A minibinder on the sheet and loops of a YdhG-like protein

The surface covered by this binder is a stretch of β-sheet and its bordering loops on a bacterial YdhG-like domain-containing protein. It offers aromatic rings, accessible backbone groups and several basic side chains. The binder, a 94-residue helical protein, lays its second and third helices across it.

Target sequence: MRDYKAKGVDAYIAASPEESRDTLMSLRKIIKSTVPEAKESISWGVPFYKYHGLLGGFSVFKKHATFGLAFALDEKIRDKLEAKGYKTGSKTVQIRFDQAVPAEEIKQILLAKAKINEHNR

Starting binder sequence: SALEDKFKKVLAKLKKAKAEGEPLSEELEDMVDEAINDLWMMEGMIKEKNREEIDKKMFKVIKALVDGIDEGDIKGLIKAMEEAIKVVKEVLNQ

In silico complex, binder last:
């Protein structure tokens, strides 16, 4: 069961379904290692990351996690993710718990957004 | 607004599925997931004077949408999407 009142990302992950925890921990590690100055918080019940503005976040569902962004994904990265079997929306990547987290693509997405945020401040 | 129009299209598809007795399709689930992300990204648009009230509405709507996806609850998703449209209008009209 999700705990929508979790006060930190540690508590959010601990309250998530056991099968999701490796996925969520990997997403968190990728975000924190890619943009170490990003500020981590809980907003509206889900993990949020800010770096000179909104960076992105993730949410857990029963069968997948969604990594979400504040800007449209580059089409070539979307195509690459789709070719590897990950579902994407215009600003989201879905990761089933039996899939590896696509670390390379998520890192590229985060770096691109962080650079945009630095230029727009 | 384009976001209101997008959400109205999701709402119409949910209502059609309910009227036809269809279960929540993967396509429609994905559209709702995308709408949840659109709501998340409005966080930066909220003026401080309205933050407490709008945060309460956003929390309630996002929780209902996530629960609706996980439970396949089309009726709950319709109600939550109607509220989502209202909150979007409120944020854009601050």
């Amino acid at each position: 069961m999700r705990d929508y009142k979790a006060k930190g990302v540690d508590a959010y992950i601990a309250a998530s379904p056991e099968e999701s925890r490796d996925t969520l921990m990997s997403l968190r590690k990728i975000i924190k290692s890619t943009v170490p100055e990003a500020k981590e918080s809980i907003s509206w019940g889900v993990p949020f990351y800010k770096y000179h503005g909104l960076l992105g976040g993730f949410s857990v569902f029963k069968k997948h996690a969604t990594f979400g962004l504040a800007f449209a994904l580059d089409e070539k990265i979307r195509d690459k993710l789709e070719a590897k079997g990950y579902k994407t929306g215009s600003k989201t990547v879905q990761i089933r718990f039996d899939q590896a987290v696509p670390a390379e693509e998520i890192k590229q997405i985060l770096l691109a957004k962080a650079k945009i945020n630095e230029h727009n401040r | 607004s384009a976001l209101e129009d997008k959400f109205k299209k999701v709402l119409a598809k949910l209502k059609k599925a309910k009227a036809e007795g269809e279960p929540l399709s993967e396509e429609l689930e994905d559209m709702v997931d995308e709408a949840i992300n659109d709501l998340w990204m409005m966080e930066g648009m909220i003026k401080e004077k309205n933050r407490e009230e709008i945060d309460k509405k956003m929390f309630k709507v996002i929780k209902a949408l996530v629960d609706g996806i996980d439970e396949g609850d089309i009726k709950g998703l319709i109600k939550a999407m109607e509220e989502a449209i209202k909150v979007v209008k409120e944020v854009l009209n601050q």

Helix 2 runs from target K87, past the sheet, to target W44, and helix 3 returns toward target Y4, R2 and F61. Every structure and every effect on binding described here comes from computation rather than experiment. Each variant is made from, and compared with, the working design, meaning the best so far. Substitutions are always in the binder, and target residues are labelled as such.

With M41Q and D70V, predicted binding is greatly reduced. Q41 hydrogen-bonds to the backbone of target L69 but brings a polar amide to a nonpolar spot. V70 loses the salt bridge to target R2 and the hydrogen bonds to target K62. Either change could be responsible.

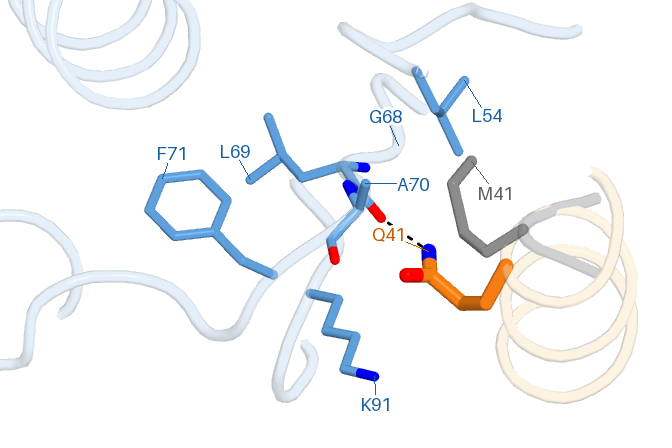
M41Q, with the old side chain gray, the new one orange, and target residues including L69, A70 and K91 blue. The close-ups each come from a single predicted structure, whose polar contacts are dashed; only those that persist from model to model count as bonds in the text.

E53R with V66F increases predicted affinity. Position 53 makes no lasting target contact in either form. Farther along helix 3, valine touched target R2 and F61, while phenylalanine also reaches target Y4, V46 and S59, so better filling of this site is the likely cause. Both substitutions enter the working design.

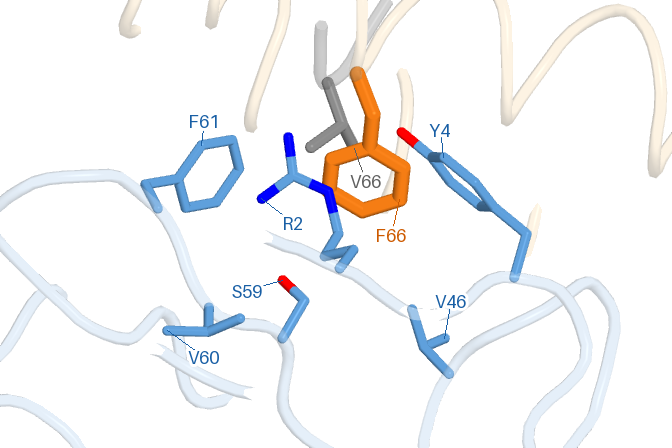
V66F among target R2, Y4, V46, S59 and F61.

E43D and V87L leave predicted binding essentially unchanged, and neither is kept. The shorter acid still lies against target W44 and F48 and pairs with target K50. Position 87, in helix 4, stays outside the interface.

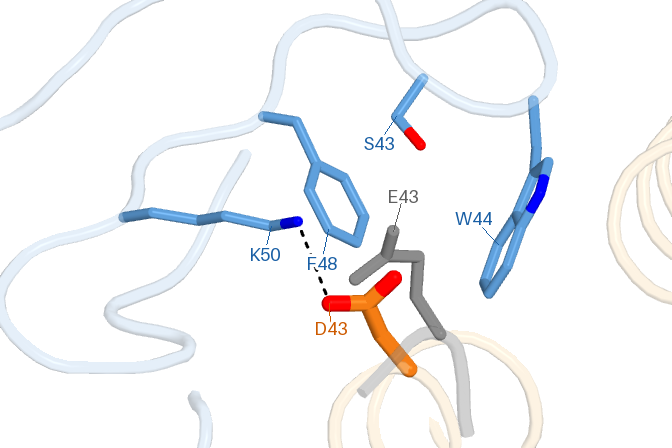
E43D beside target W44, F48 and K50.

Pairing E43Q with D55E also has little effect on predicted affinity. Q43 exchanges the salt bridge for a hydrogen bond to target S43, and E55 rests against target W44 where aspartate hydrogen-bonded to it. Neither original interaction appears essential.

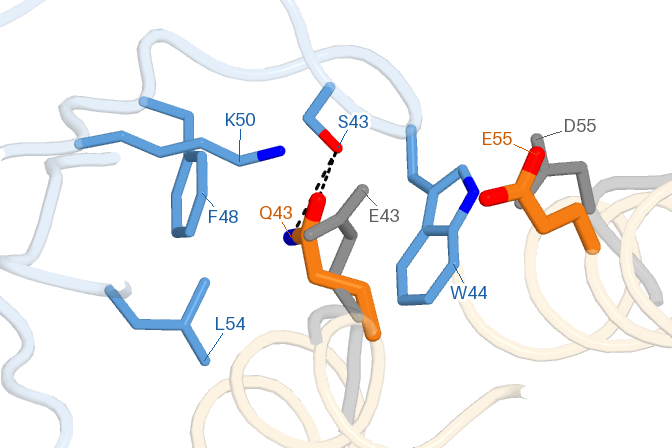
E43Q and D55E near target S43, W44, F48 and K50.

When A35Q accompanies W40R, predicted binding is improved. Tryptophan lay against target V46, F48, G57 and F58. Arginine keeps the first of these contacts and hydrogen-bonds to the backbone of target P47 and F58, while binder E34 gains bonds to target K91 and T92. Since position 35 has no steady partner, these polar contacts plausibly explain the gain. Both substitutions are carried forward.

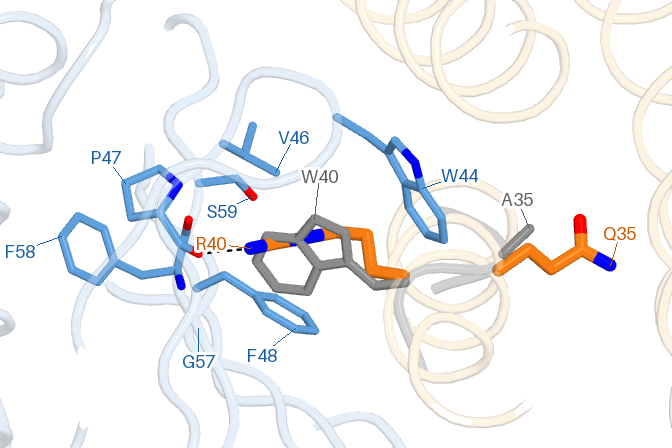
W40R and A35Q, with target V46, P47, F48 and F58.

Under I46W and F66V, predicted affinity decreases sharply. Loop position 46 touches target W44 either way, but valine at 66 gives up target Y4, V46 and S59 and a backbone hydrogen bond to target R2. This supports the value of the phenyl ring, although the added tryptophan may carry its own cost.

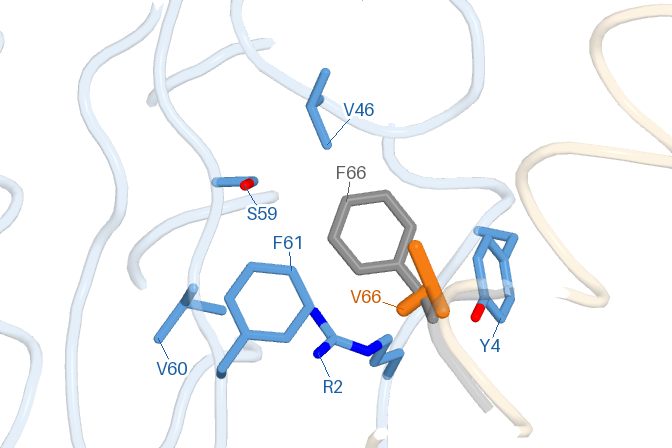
F66V among target R2, Y4, V46, S59 and F61.

The variant carrying F66D and D70W shows greatly reduced predicted binding. D66 forms a salt bridge with target R2 and a hydrogen bond with target Y4, yet leaves target V46, S59 and F61. W70 touches more surface but forfeits its position's salt bridge. Moving the charge apparently cannot replace an aromatic ring at 66.

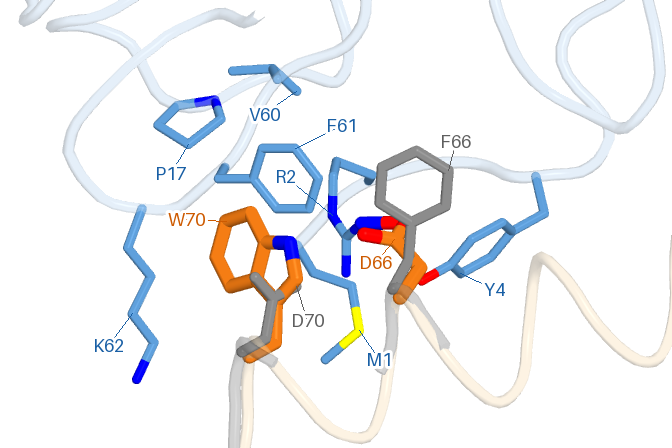
F66D and D70W near target R2, Y4, P17, F61 and K62.

N37L together with F66L decreases predicted affinity. L37, in helix 2, cannot make the asparagine's hydrogen bond to the backbone of target L69. L66 holds target R2, Y4 and F61 but falls short of target V46 and S59. Nonpolar character alone may be insufficient at either site.

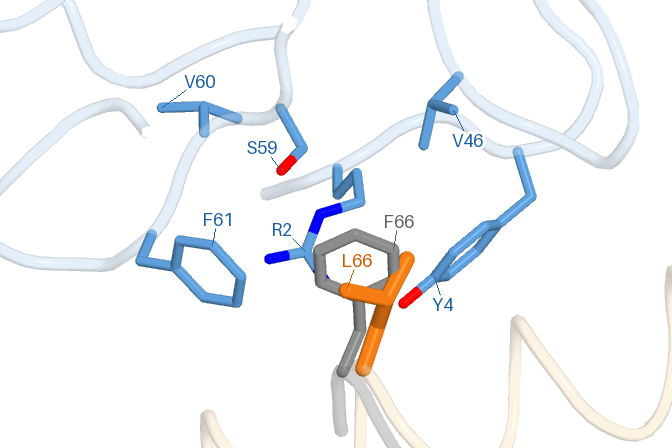
F66L among target R2, Y4, V46, S59 and F61.

With E26Y and D67K, predicted binding is reduced. Y26 loses the salt bridge to target K87 and finds no replacement, and K67 only grazes target Y4, to which aspartate hydrogen-bonded. Removing two acids probably also weakens the match to this basic surface.

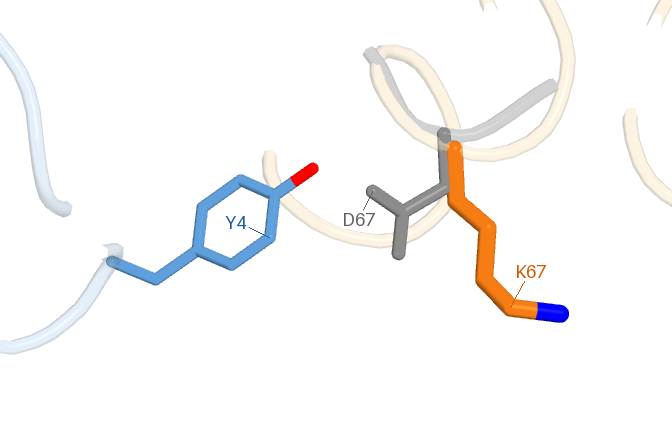
D67K beside target Y4.

E34Q and E43R leave predicted affinity about where it was. Q34 sheds the hydrogen bonds to target S90, K91 and T92, and R43 bonds to target S43 instead of pairing with target K50. The contacts do not explain why such losses cost so little.

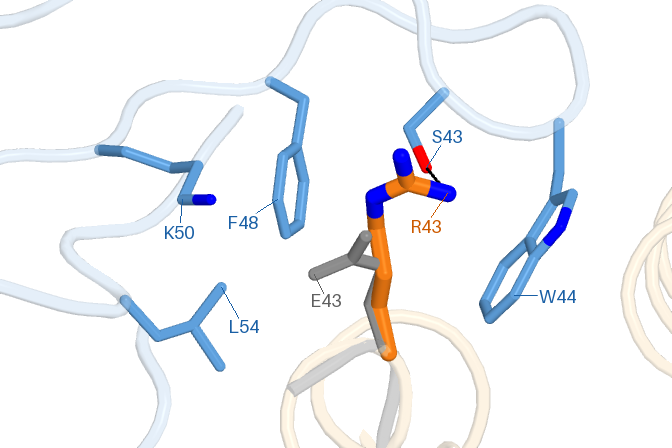
E43R near target S43, W44, F48 and K50.

Combining M41Y with D55M greatly reduces predicted binding. Tyrosine keeps the methionine's neighbours, including target F48, L54 and L69, and adds hydrogen bonds to the backbone of target G56, G57 and G68. However, M55 lacks the hydrogen bond to target W44, and binder I36, E43 and I46 each lose a contact. As position 55 tolerated glutamate, the likelier problem is a rigid ring at 41 disturbing the fit.

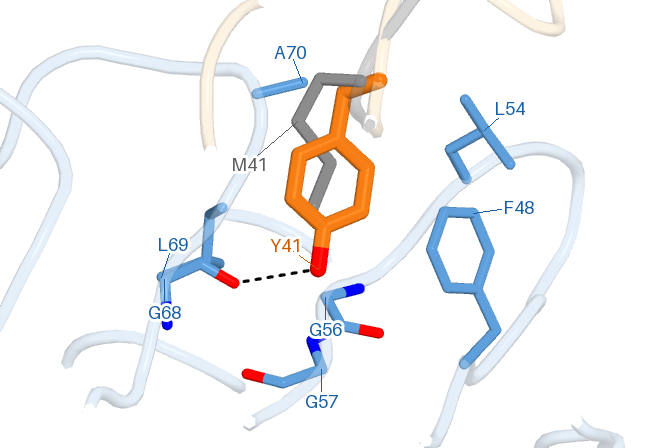
M41Y among target F48, L54, G56, G68 and L69.

After D33P and F59V, predicted affinity decreases. Proline removes hydrogen bonds to target H64, T66 and Q94 and may distort helix 2. In helix 3, valine still meets target W44 but no longer extends to target Y4 and G45. Both losses could contribute.

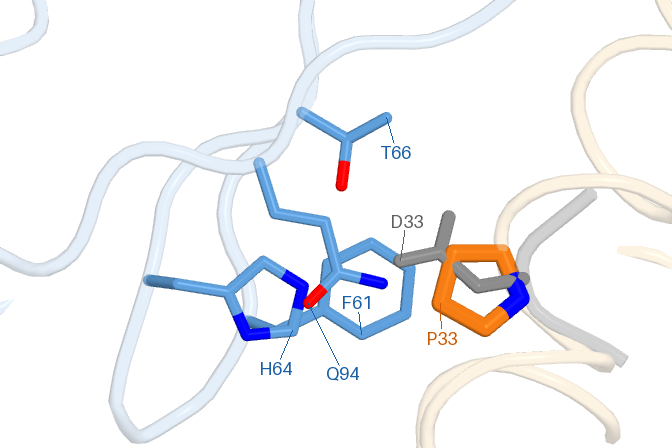
D33P beside target F61, H64, T66 and Q94.

D30Q and M58W reduce predicted binding. Q30 trades a salt bridge with target K87 and a hydrogen bond with target Q94 for a bond to the backbone of target T88, perhaps a poor exchange. W58 adds bulk but, like methionine, meets only target W44.

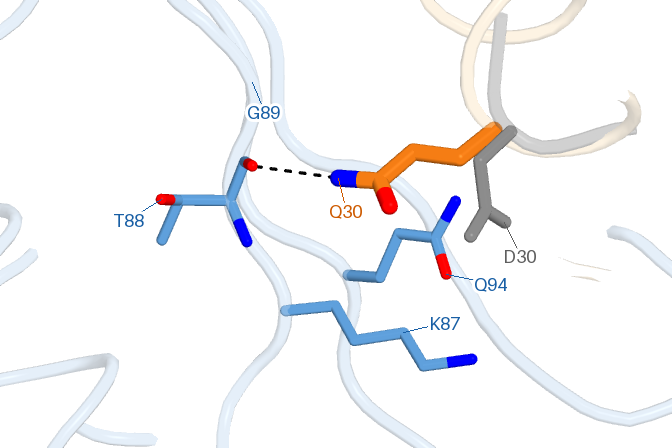
D30Q near target K87, T88 and Q94.

For E22K with D38N, predicted binding is practically unchanged. Loop position 22 has no steady target contact before or after. N38 merely brushes target K91, with which aspartate formed a salt bridge, suggesting that this ion pair contributes little.

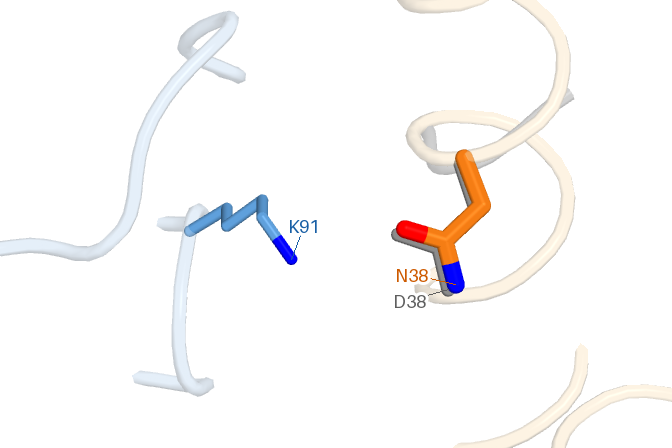
D38N beside target K91.

N37D and E43I bring a large decrease in predicted affinity. D37 leaves target G68, L69 and T92 for target F61 and T66, and binder E26 and D30 both release target K87, as though helix 2 had shifted. I43 loses the pairing with target K50, but earlier variants tolerated that. Suspicion therefore falls on aspartate, whose side chain cannot donate a hydrogen bond as asparagine does.

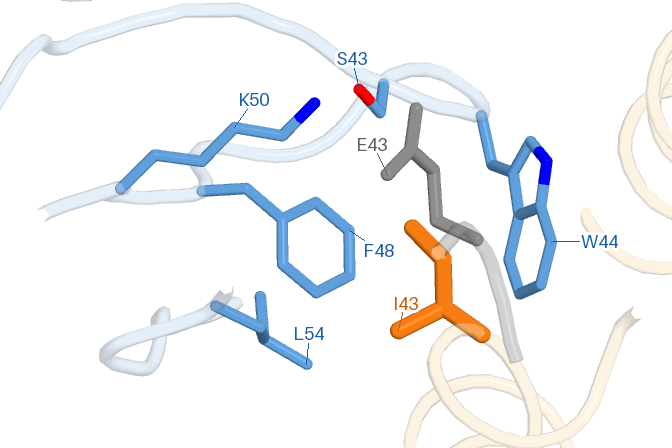
E43I near target W44, F48, K50 and L54.

With D33F and R40K, predicted binding is much reduced. F33 sits against target F61, H64 and Q94 without any of the aspartate's hydrogen bonds. K40 touches target V46 and F48 but misses the backbone groups that arginine bridged. Losing both sets of polar contacts together may account for the size of the drop.

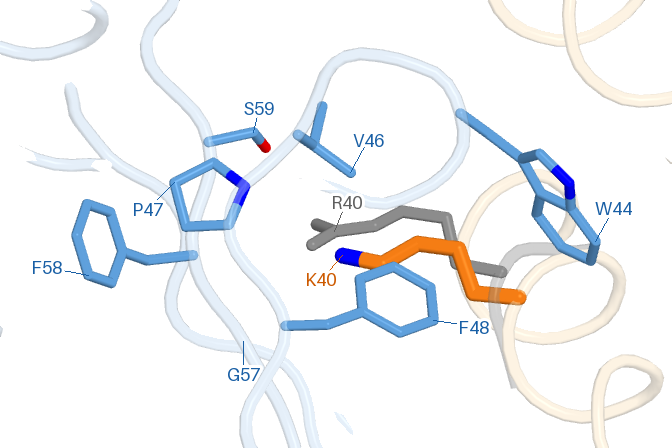
R40K among target V46, P47, F48 and F58.

R40Y plus F59R decreases predicted affinity. Tyrosine replaces the bonds to the target backbone with contacts to target W44, V46 and F48. R59, like valine before it, retains target W44 but loses target Y4 and G45, which is consistent with a preference for phenylalanine there.

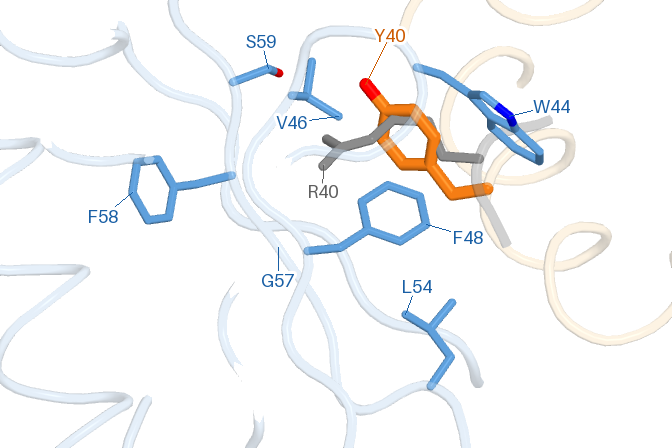
R40Y among target W44, V46, F48 and F58.

When E26D is joined by N37Q, predicted binding is reduced. The shorter acid no longer reaches target K87, and the longer amide keeps target T92 but loses target G68 and the bond to target L69. Both functional groups are preserved, so side-chain length seems to matter in at least one place.

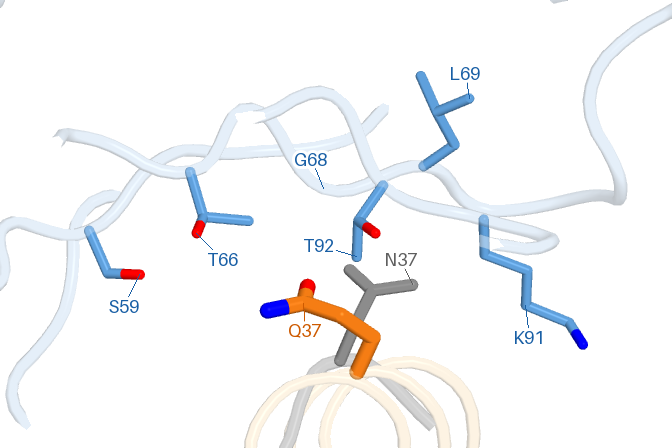
N37Q near target G68, L69 and T92.

R40S and D55F produce no appreciable change in predicted affinity. Serine gives up the bonds to target P47 and F58, but touches target W44 and F48 and hydrogen-bonds to that tryptophan through its own backbone. F55 lies against the same ring without the aspartate's hydrogen bond. These contacts may compensate, so arginine is evidently not the only workable residue at 40.

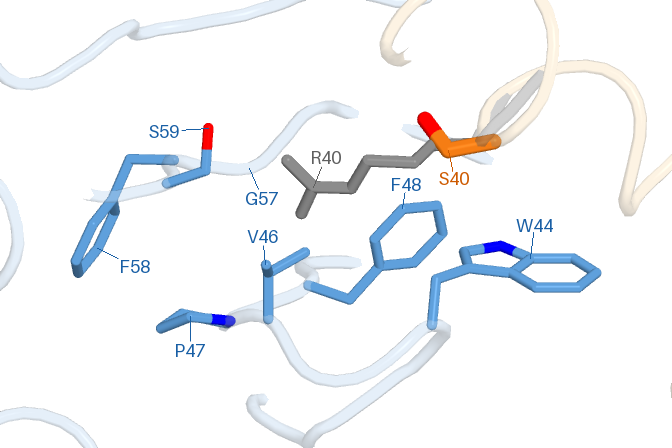
R40S among target W44, P47, F48 and F58.

The best design overall carries A35Q, W40R, E53R and V66F. Its predicted binding is greatly improved over the start, and its interface is modelled with confidence.

Final binder sequence: SALEDKFKKVLAKLKKAKAEGEPLSEELEDMVDEQINDLRMMEGMIKEKNRERIDKKMFKVIKALFDGIDEGDIKGLIKAMEEAIKVVKEVLNQ

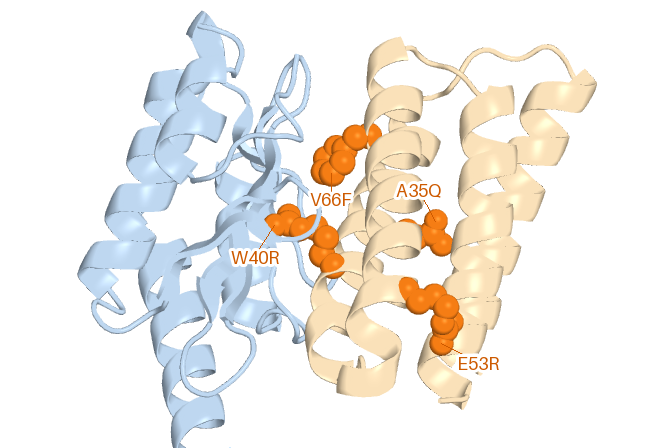
The final complex, with the target pale blue, the binder pale orange, and side chains that differ from the start as orange spheres.

Because the substitutions come in pairs, the preferences of single positions remain inferences. On helix 3, the predictions favor phenylalanine at 66, between target Y4, V46 and F61, and at 59, spanning target Y4 and W44, with aspartates at 67 and 70 facing target Y4 and R2. On helix 2, they favor E26 and D30 beside target K87, D33 as a hydrogen-bond partner for target T66, N37 and R40 for the target backbone, and flexible M41 in the nonpolar patch around target L69.

Positions 34, 38, 43 and 55 appear more forgiving. The changes to avoid, according to the predictions, are smaller or charged residues at 59 and 66, glutamine or tyrosine at 41, altered length or chemistry at 37, and removal of the acids at 26, 30, 33, 67 and 70.